# Editing a minibinder against a Spirochaetaceae exonuclease domain-containing protein

The target is an exonuclease domain-containing protein from Spirochaetaceae.

Target sequence: MIVINDYLELHNTAECLVVFDLETTGLSAANDRIIEIGAFKIKDGTIIDKLSILVNPHVPVPYYATKVNGITTDMLVGAISDIEGVNKFVTFAKNSIIIAHNVNFDTGFINAYLNRLNRPQLKNRVVDTVKLARKAFPGRKKYSLGIVAGDLGIDVLNAHRAEDDARVCYELYVKCIDQLFGDMK

Starting binder, the first template: DLIEELRRRLDNFPPTDASEYEEAREIAEAAMDVAYSDLPEEEKERQGRELLEQFDEVAERARQ

A model of the two together, with the target as the first chain:
Amino acid sequence: MIVINDYLELHNTAECLVVFDLETTGLSAANDRIIEIGAFKIKDGTIIDKLSILVNPHVPVPYYATKVNGITTDMLVGAISDIEGVNKFVTFAKNSIIIAHNVNFDTGFINAYLNRLNRPQLKNRVVDTVKLARKAFPGRKKYSLGIVAGDLGIDVLNAHRAEDDARVCYELYVKCIDQLFGDMK
Amino acid sequence: DLIEELRRRLDNFPPTDASEYEEAREIAEAAMDVAYSDLPEEEKERQGRELLEQFDEVAERARQ
């Protein structure tokens, strides 16, 4: 993966963007598993596709994770496997710039799956919206998604659900690019 | 470095209640923010050490 730090190239880009968020059973990409994938594909400023799925890692969701994200083990019965979900995400994000809040955390989980499958890691160019927000709106004490998005007037409806957090992340991305380059036509 | 020290801590974080888990998540996010920031290297090391110490305090409580 190549981290984009020159954000000017994102202004009016013709590239597809994939903004995503994961919910997991825990904090360790090595020891924990994906349970939800939320992603939006954007082209020319328009959302053109969505991936929003629960996935089943076939291990219990710990109670403390459920309390944060609202996802129980029972909710995953009948969902596709986490491996199938990762395969769907990799296909969905092909030929796109990947965007996430703390992007190395979420891509770290995806890459841990790819490594266990003996597949190449993601090669996409990536944008971290924490770093982007720090550039566009400097001087804040905290850049967690809910705090910075809320301060910018973005509706945070279902915090810690992957689709809604991906939407919030995309809206934050747009506000950041507009703040940095919105006067350039 | 800060990212490797954080990764080791995340991999060893014990089962806990929701409040300690959420606290640990917030500290980890802050540590990543520091590690990938444009802060001077000395400031990254100072803030990173403080955040890792806070993480270790949460982890110790979680083990109780």

All structures and binding effects described here are computed predictions, not measurements.

## Step 1: A to I at position 18, A to F at position 24

Predicted binding is essentially unchanged, so the template stays. On the binder's second helix, I18 keeps alanine's contact with target K67 and reaches Y63 and Y64, while position 24 still only grazes target L27. Binder Y36 gains packing against target K131, but binder M32 leaves target F105, so gains and losses may cancel.

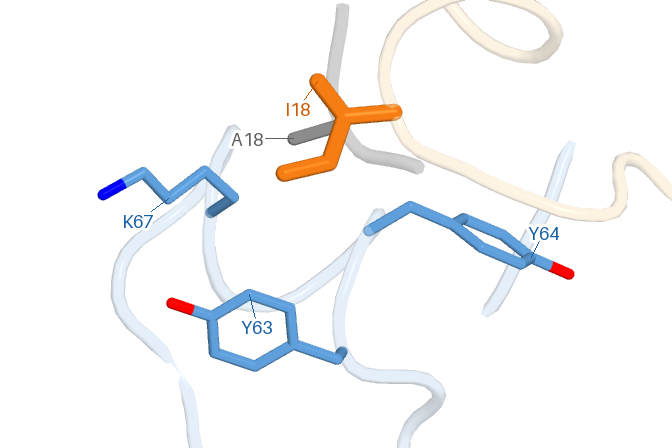
A to I at position 18 beside target Y63, Y64 and K67, with the old side chain gray, the new one orange and target residues blue. Here and below, any dashes link polar atoms that lie close in one sampled model; only those that persist from model to model count as bonds in the text.

## Step 2: D to G at position 17, Y to E at position 21

The modelled interaction gets much weaker, and both edits are dropped. Loop residue D17 only brushes target Y64, whereas binder Y21 lies against target G26, L27, Y64 and V68. The variant finds no reliable placement, plausibly because a carboxylate suits this nonpolar patch poorly, though glycine may contribute.

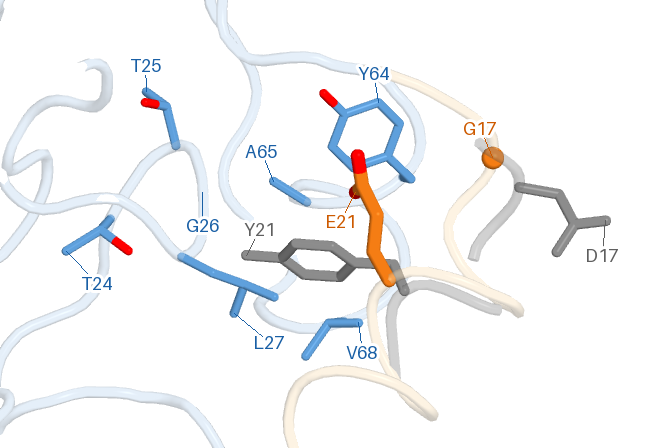
Y to E at position 21 and D to G at position 17, overlaid on the earlier pose near target G26, L27, Y64 and V68.

## Step 3: E to H at position 29

This edit is expected to help, and it enters the template. On the second helix, glutamate scarcely reaches target N102 and S144. Histidine hydrogen-bonds to N102 and packs against it and target F105, suggesting that a ring fills this site better. Binder R25 also gains a hydrogen bond to target H160.

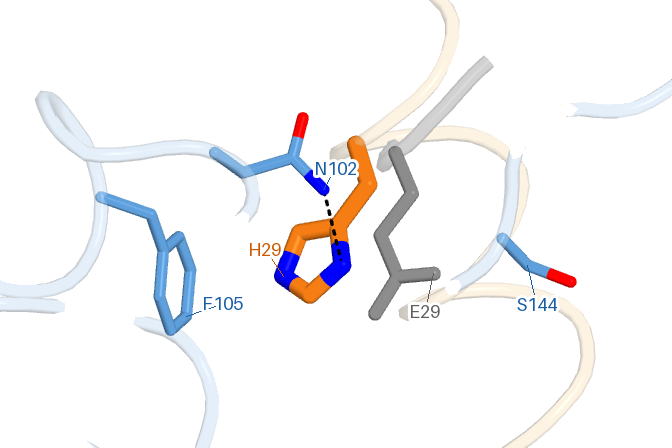
E to H at position 29, with target N102, F105 and S144.

## Step 4: L to Y at position 10, R to V at position 25

The pair is expected to hurt badly and is discarded. In the template, first-helix L10 and second-helix R25 both touch target L27. A bulkier ring and a short, branched valine could each disturb that fit, but the variant's placement is too uncertain to tell.

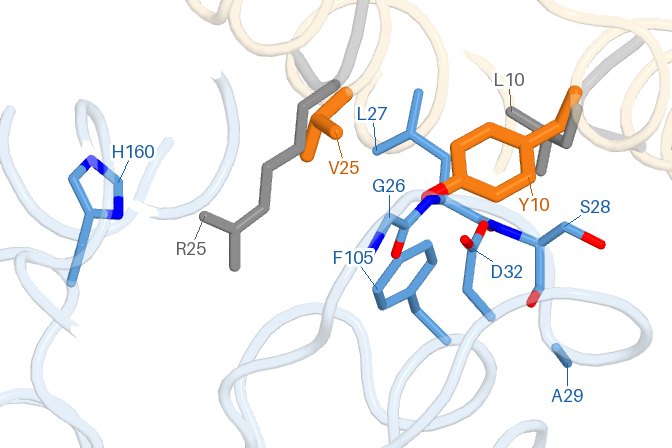
L to Y at position 10 and R to V at position 25, overlaid on the earlier pose near target L27, S28 and H160.

## Step 5: D to L at position 11, R to N at position 25

Modelled binding weakens sharply, leaving the template unchanged. First-helix D11 hydrogen-bonds to target S28 and, through a backbone contact, N31; leucine instead meets target P62. Position 25 trades target L27 and H160 for V68. The binder shifts, and its Y21 loses target G26 and L27, suggesting that one or both original residues hold it in register.

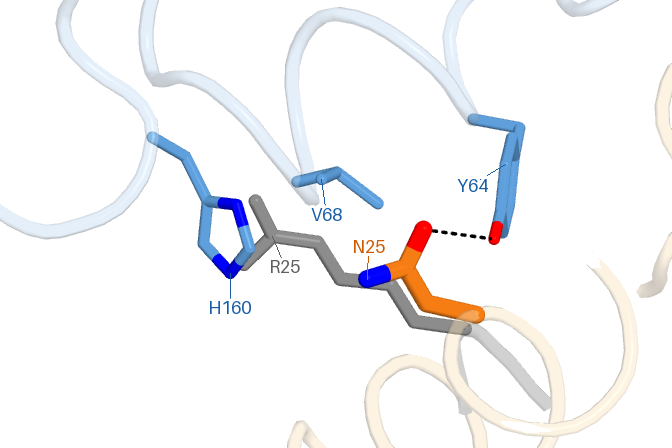
R to N at position 25, with the old binder overlaid on the new pose near target Y64, V68 and H160.

## Step 6: R to K at position 25

The modelled interaction holds steady, and the template retains arginine. Lysine preserves packing against target L27 without the hydrogen bond to target H160. That bond therefore appears dispensable when a long, positively charged side chain remains.

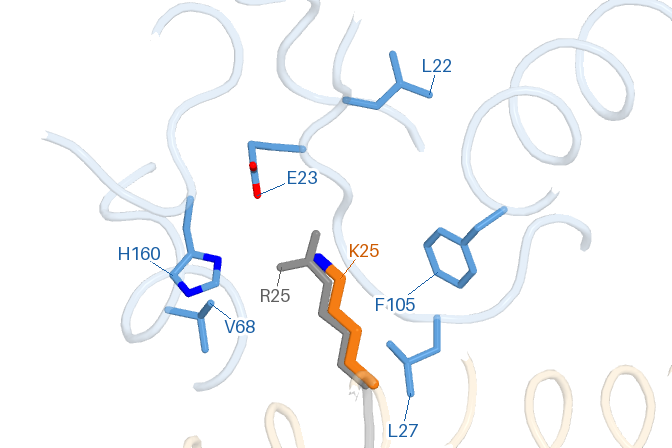
R to K at position 25, with target residues including L27 and H160.

## Step 7: E to Y at position 22

Tyrosine is expected to hurt greatly and is not kept. On the second helix, E22 hydrogen-bonds to target H160, whereas the ring only rests against it. Packing seems a poor substitute for the carboxylate's polar interaction.

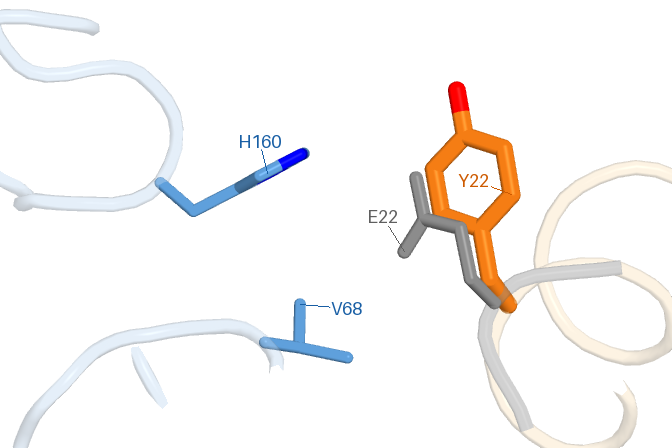
E to Y at position 22, with target V68 and H160.

## Step 8: D to Y at position 33

The modelled interaction becomes far weaker, so aspartate stays. This second-helix residue touches target V130 and forms a salt bridge with R134. Tyrosine touches both and adds target K131, but forfeits the bridge. The likely cost is added bulk without a replacement polar bond.

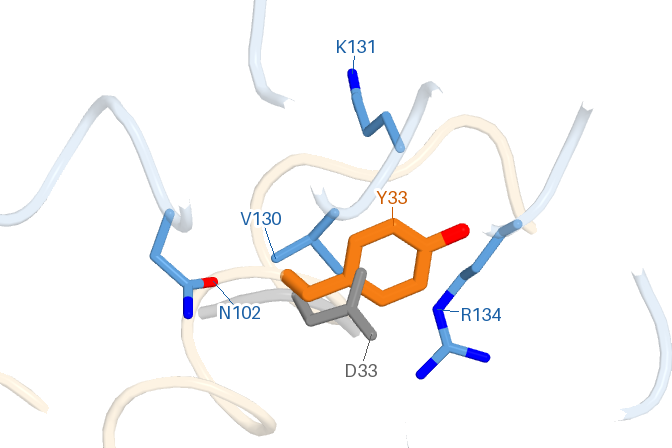
D to Y at position 33, with target N102, V130, K131 and R134.

## Step 9: D to S at position 11, A to D at position 24

Together these edits are expected to hurt, and neither is retained. Serine hydrogen-bonds to target N31 but loses S28, while binder D24 remains at the fringe of target L27. Binder D33 also loses packing against target V130 and R134. The missing bond or the new charge near a leucine could be responsible.

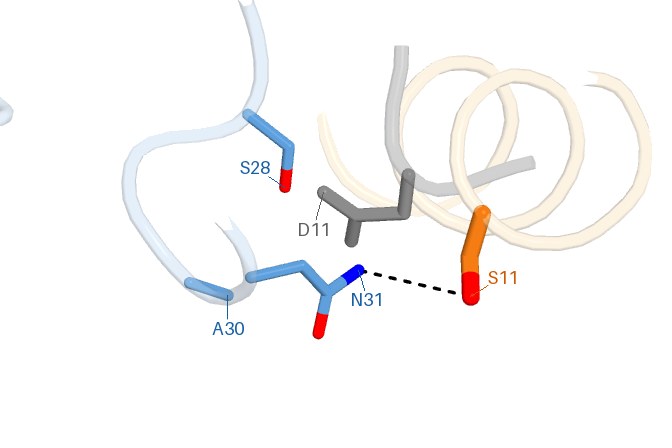
D to S at position 11, with target S28, A30 and N31.

## Step 10: D to E at position 11, A to E at position 18

Predicted binding falls steeply, and the template stands. No dependable bound arrangement emerges, so contacts cannot settle the cause. Binder E11 may be too long for aspartate's bonds to target S28 and N31, while E18 adds charge where alanine simply rests against target K67.

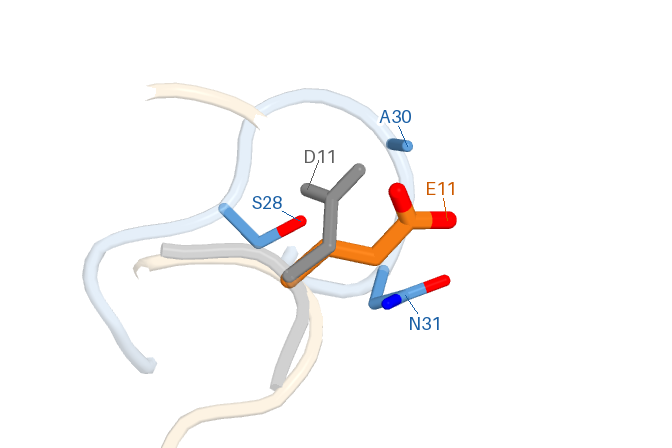
D to E at position 11, overlaid on the earlier pose near target S28, A30 and N31.

## Step 11: P to Q at position 14, D to Q at position 33

The modelled interaction gets much stronger, and both edits join the template. Binder Q33 exchanges the salt bridge with target R134 for hydrogen bonds to N102 and D128, still touching V130. Its longer, neutral side chain can donate a hydrogen bond to a carboxylate, which aspartate ordinarily cannot.

Loop position 14 makes no lasting contact before or after, but its neighbours F13 and P15 gain target L27 and Y64 respectively, as binder T16 loses Y64. Removing proline may let the loop resettle, so neither edit earns sole credit.

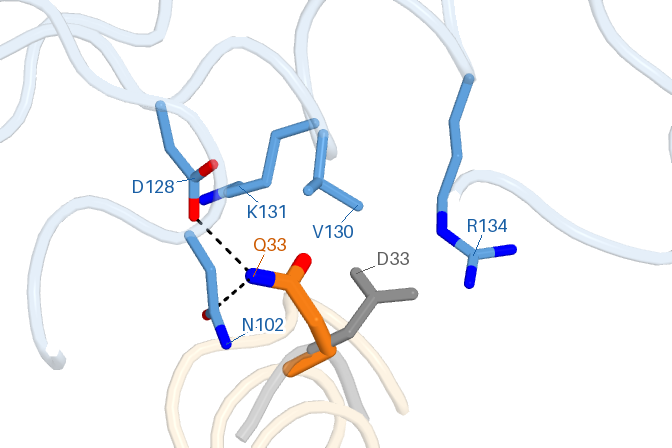
D to Q at position 33, with target N102, D128, V130, K131 and R134.

## Step 12: D to L at position 11, R to I at position 25

A large loss of binding is predicted, and the pair is set aside. Binder L11 meets target Y64 instead of S28 and N31, and binder I25 meets target V68 instead of L27 and H160. As in step 5, new packing apparently cannot replace the original contacts.

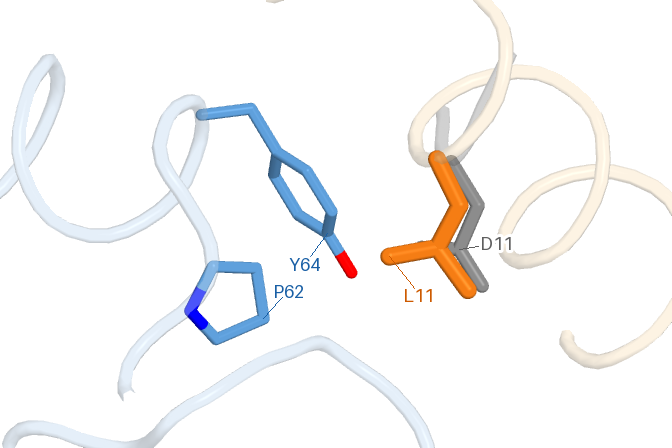
D to L at position 11, with the old binder overlaid on the new pose near target P62 and Y64.

## Step 13: H to Y at position 29, E to A at position 42

These edits are expected to help, and the template takes both. Tyrosine keeps the packing against target N102 and F105, although the backbone hydrogen bond to N102 disappears. Position 42, on the third helix, has no persistent target contact in either form. The larger ring may fit better, or alanine may stabilize its helix; the contacts alone do not explain the gain.

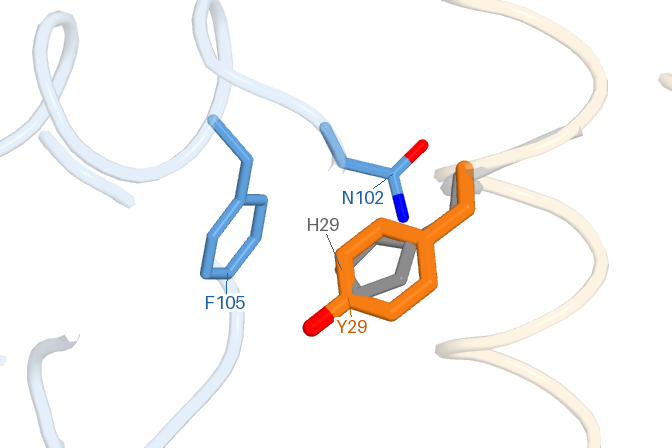
H to Y at position 29, with target N102 and F105.

## Step 14: F to M at position 13

Methionine makes the modelled interaction much weaker, so phenylalanine remains. Binder F13 leans from the loop onto target L27, and the variant cannot be placed reliably. Since both side chains are nonpolar, the ring's shape and rigidity probably matter.

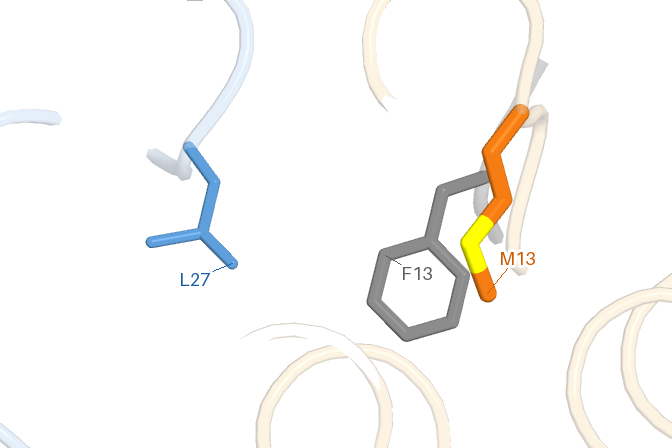
F to M at position 13, with target L27.

## Step 15: L to W at position 10, Y to N at position 21

This combination is expected to hurt severely and is dropped. No convincing complex emerges. Tryptophan may crowd target L27, while asparagine is probably too small and polar to span target G26, L27, Y64 and V68.

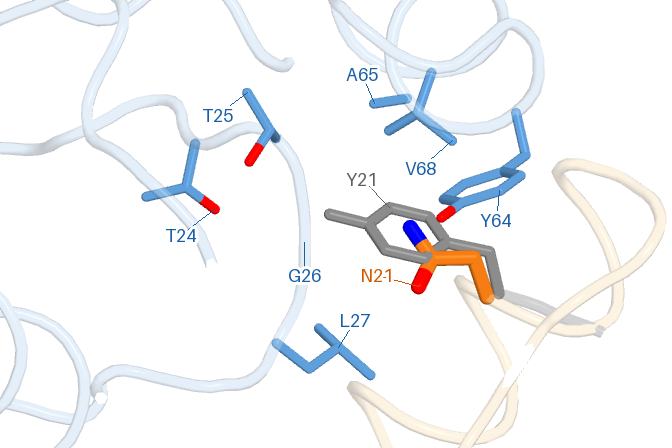
Y to N at position 21, overlaid on the earlier pose near target G26, L27, Y64 and V68.

## Step 16: Y to E at position 29, Q to D at position 33

Restoring these starting residues weakens the modelled interaction, and the template is kept. Binder E29 loses the ring's packing and only skims target N102 and S144. Binder D33 recovers its salt bridge with target R134 but gives up the bonds to N102 and D128. The ring and amide together seem to suit this region better than two acids.

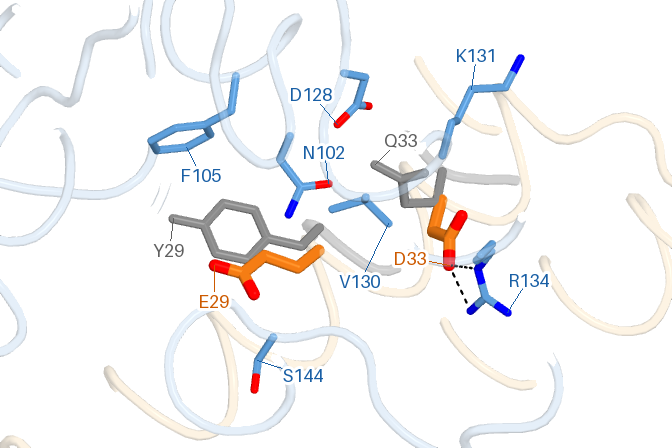
Y to E at position 29 and Q to D at position 33, with target residues including N102, F105, D128 and R134.

## What this target wants from a binder

The best design is the template from step 13, predicted to bind much more strongly than the start, with a confidently modelled interface. It carries P to Q at position 14, E to Y at position 29, D to Q at position 33 and E to A at position 42.

Final sequence: DLIEELRRRLDNFQPTDASEYEEAREIAYAAMQVAYSDLPEAEKERQGRELLEQFDEVAERARQ

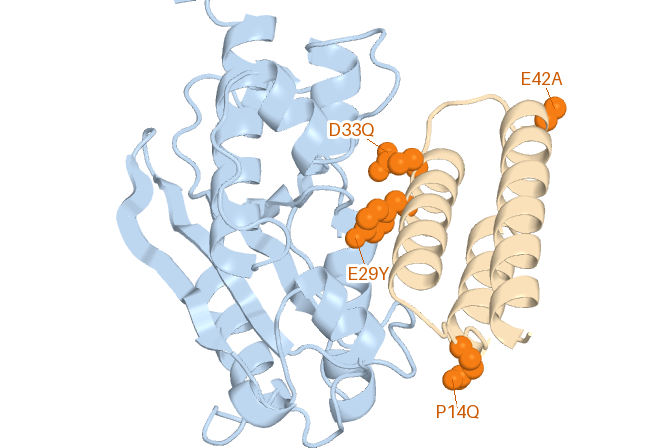
The final complex, with the target pale blue, the binder pale orange and side chains that differ from the start as orange spheres.

The predictions favor packing around target L27, supplied by binder L10, the rings of F13 and Y21, and a long arginine or lysine at position 25. Binder Y21 also reaches target Y64 and V68, while P15 and A18 cover target Y64 and K67. Beside this patch, they favor binder D11 for hydrogen bonds to target S28 and N31, and glutamate over tyrosine at position 22, near target V68 and H160.

Farther along the second helix, they favor a ring at position 29 against target N102 and F105, and an amide at position 33 linking target N102 and D128. Binder M32 and Y36 add contacts but are never edited.

The predictions argue against methionine at position 13 and tyrosine at 22 or 33. On the less direct evidence of paired edits, they also discourage enlarging binder L10, replacing D11, removing the Y21 ring, or putting valine, asparagine or isoleucine at position 25.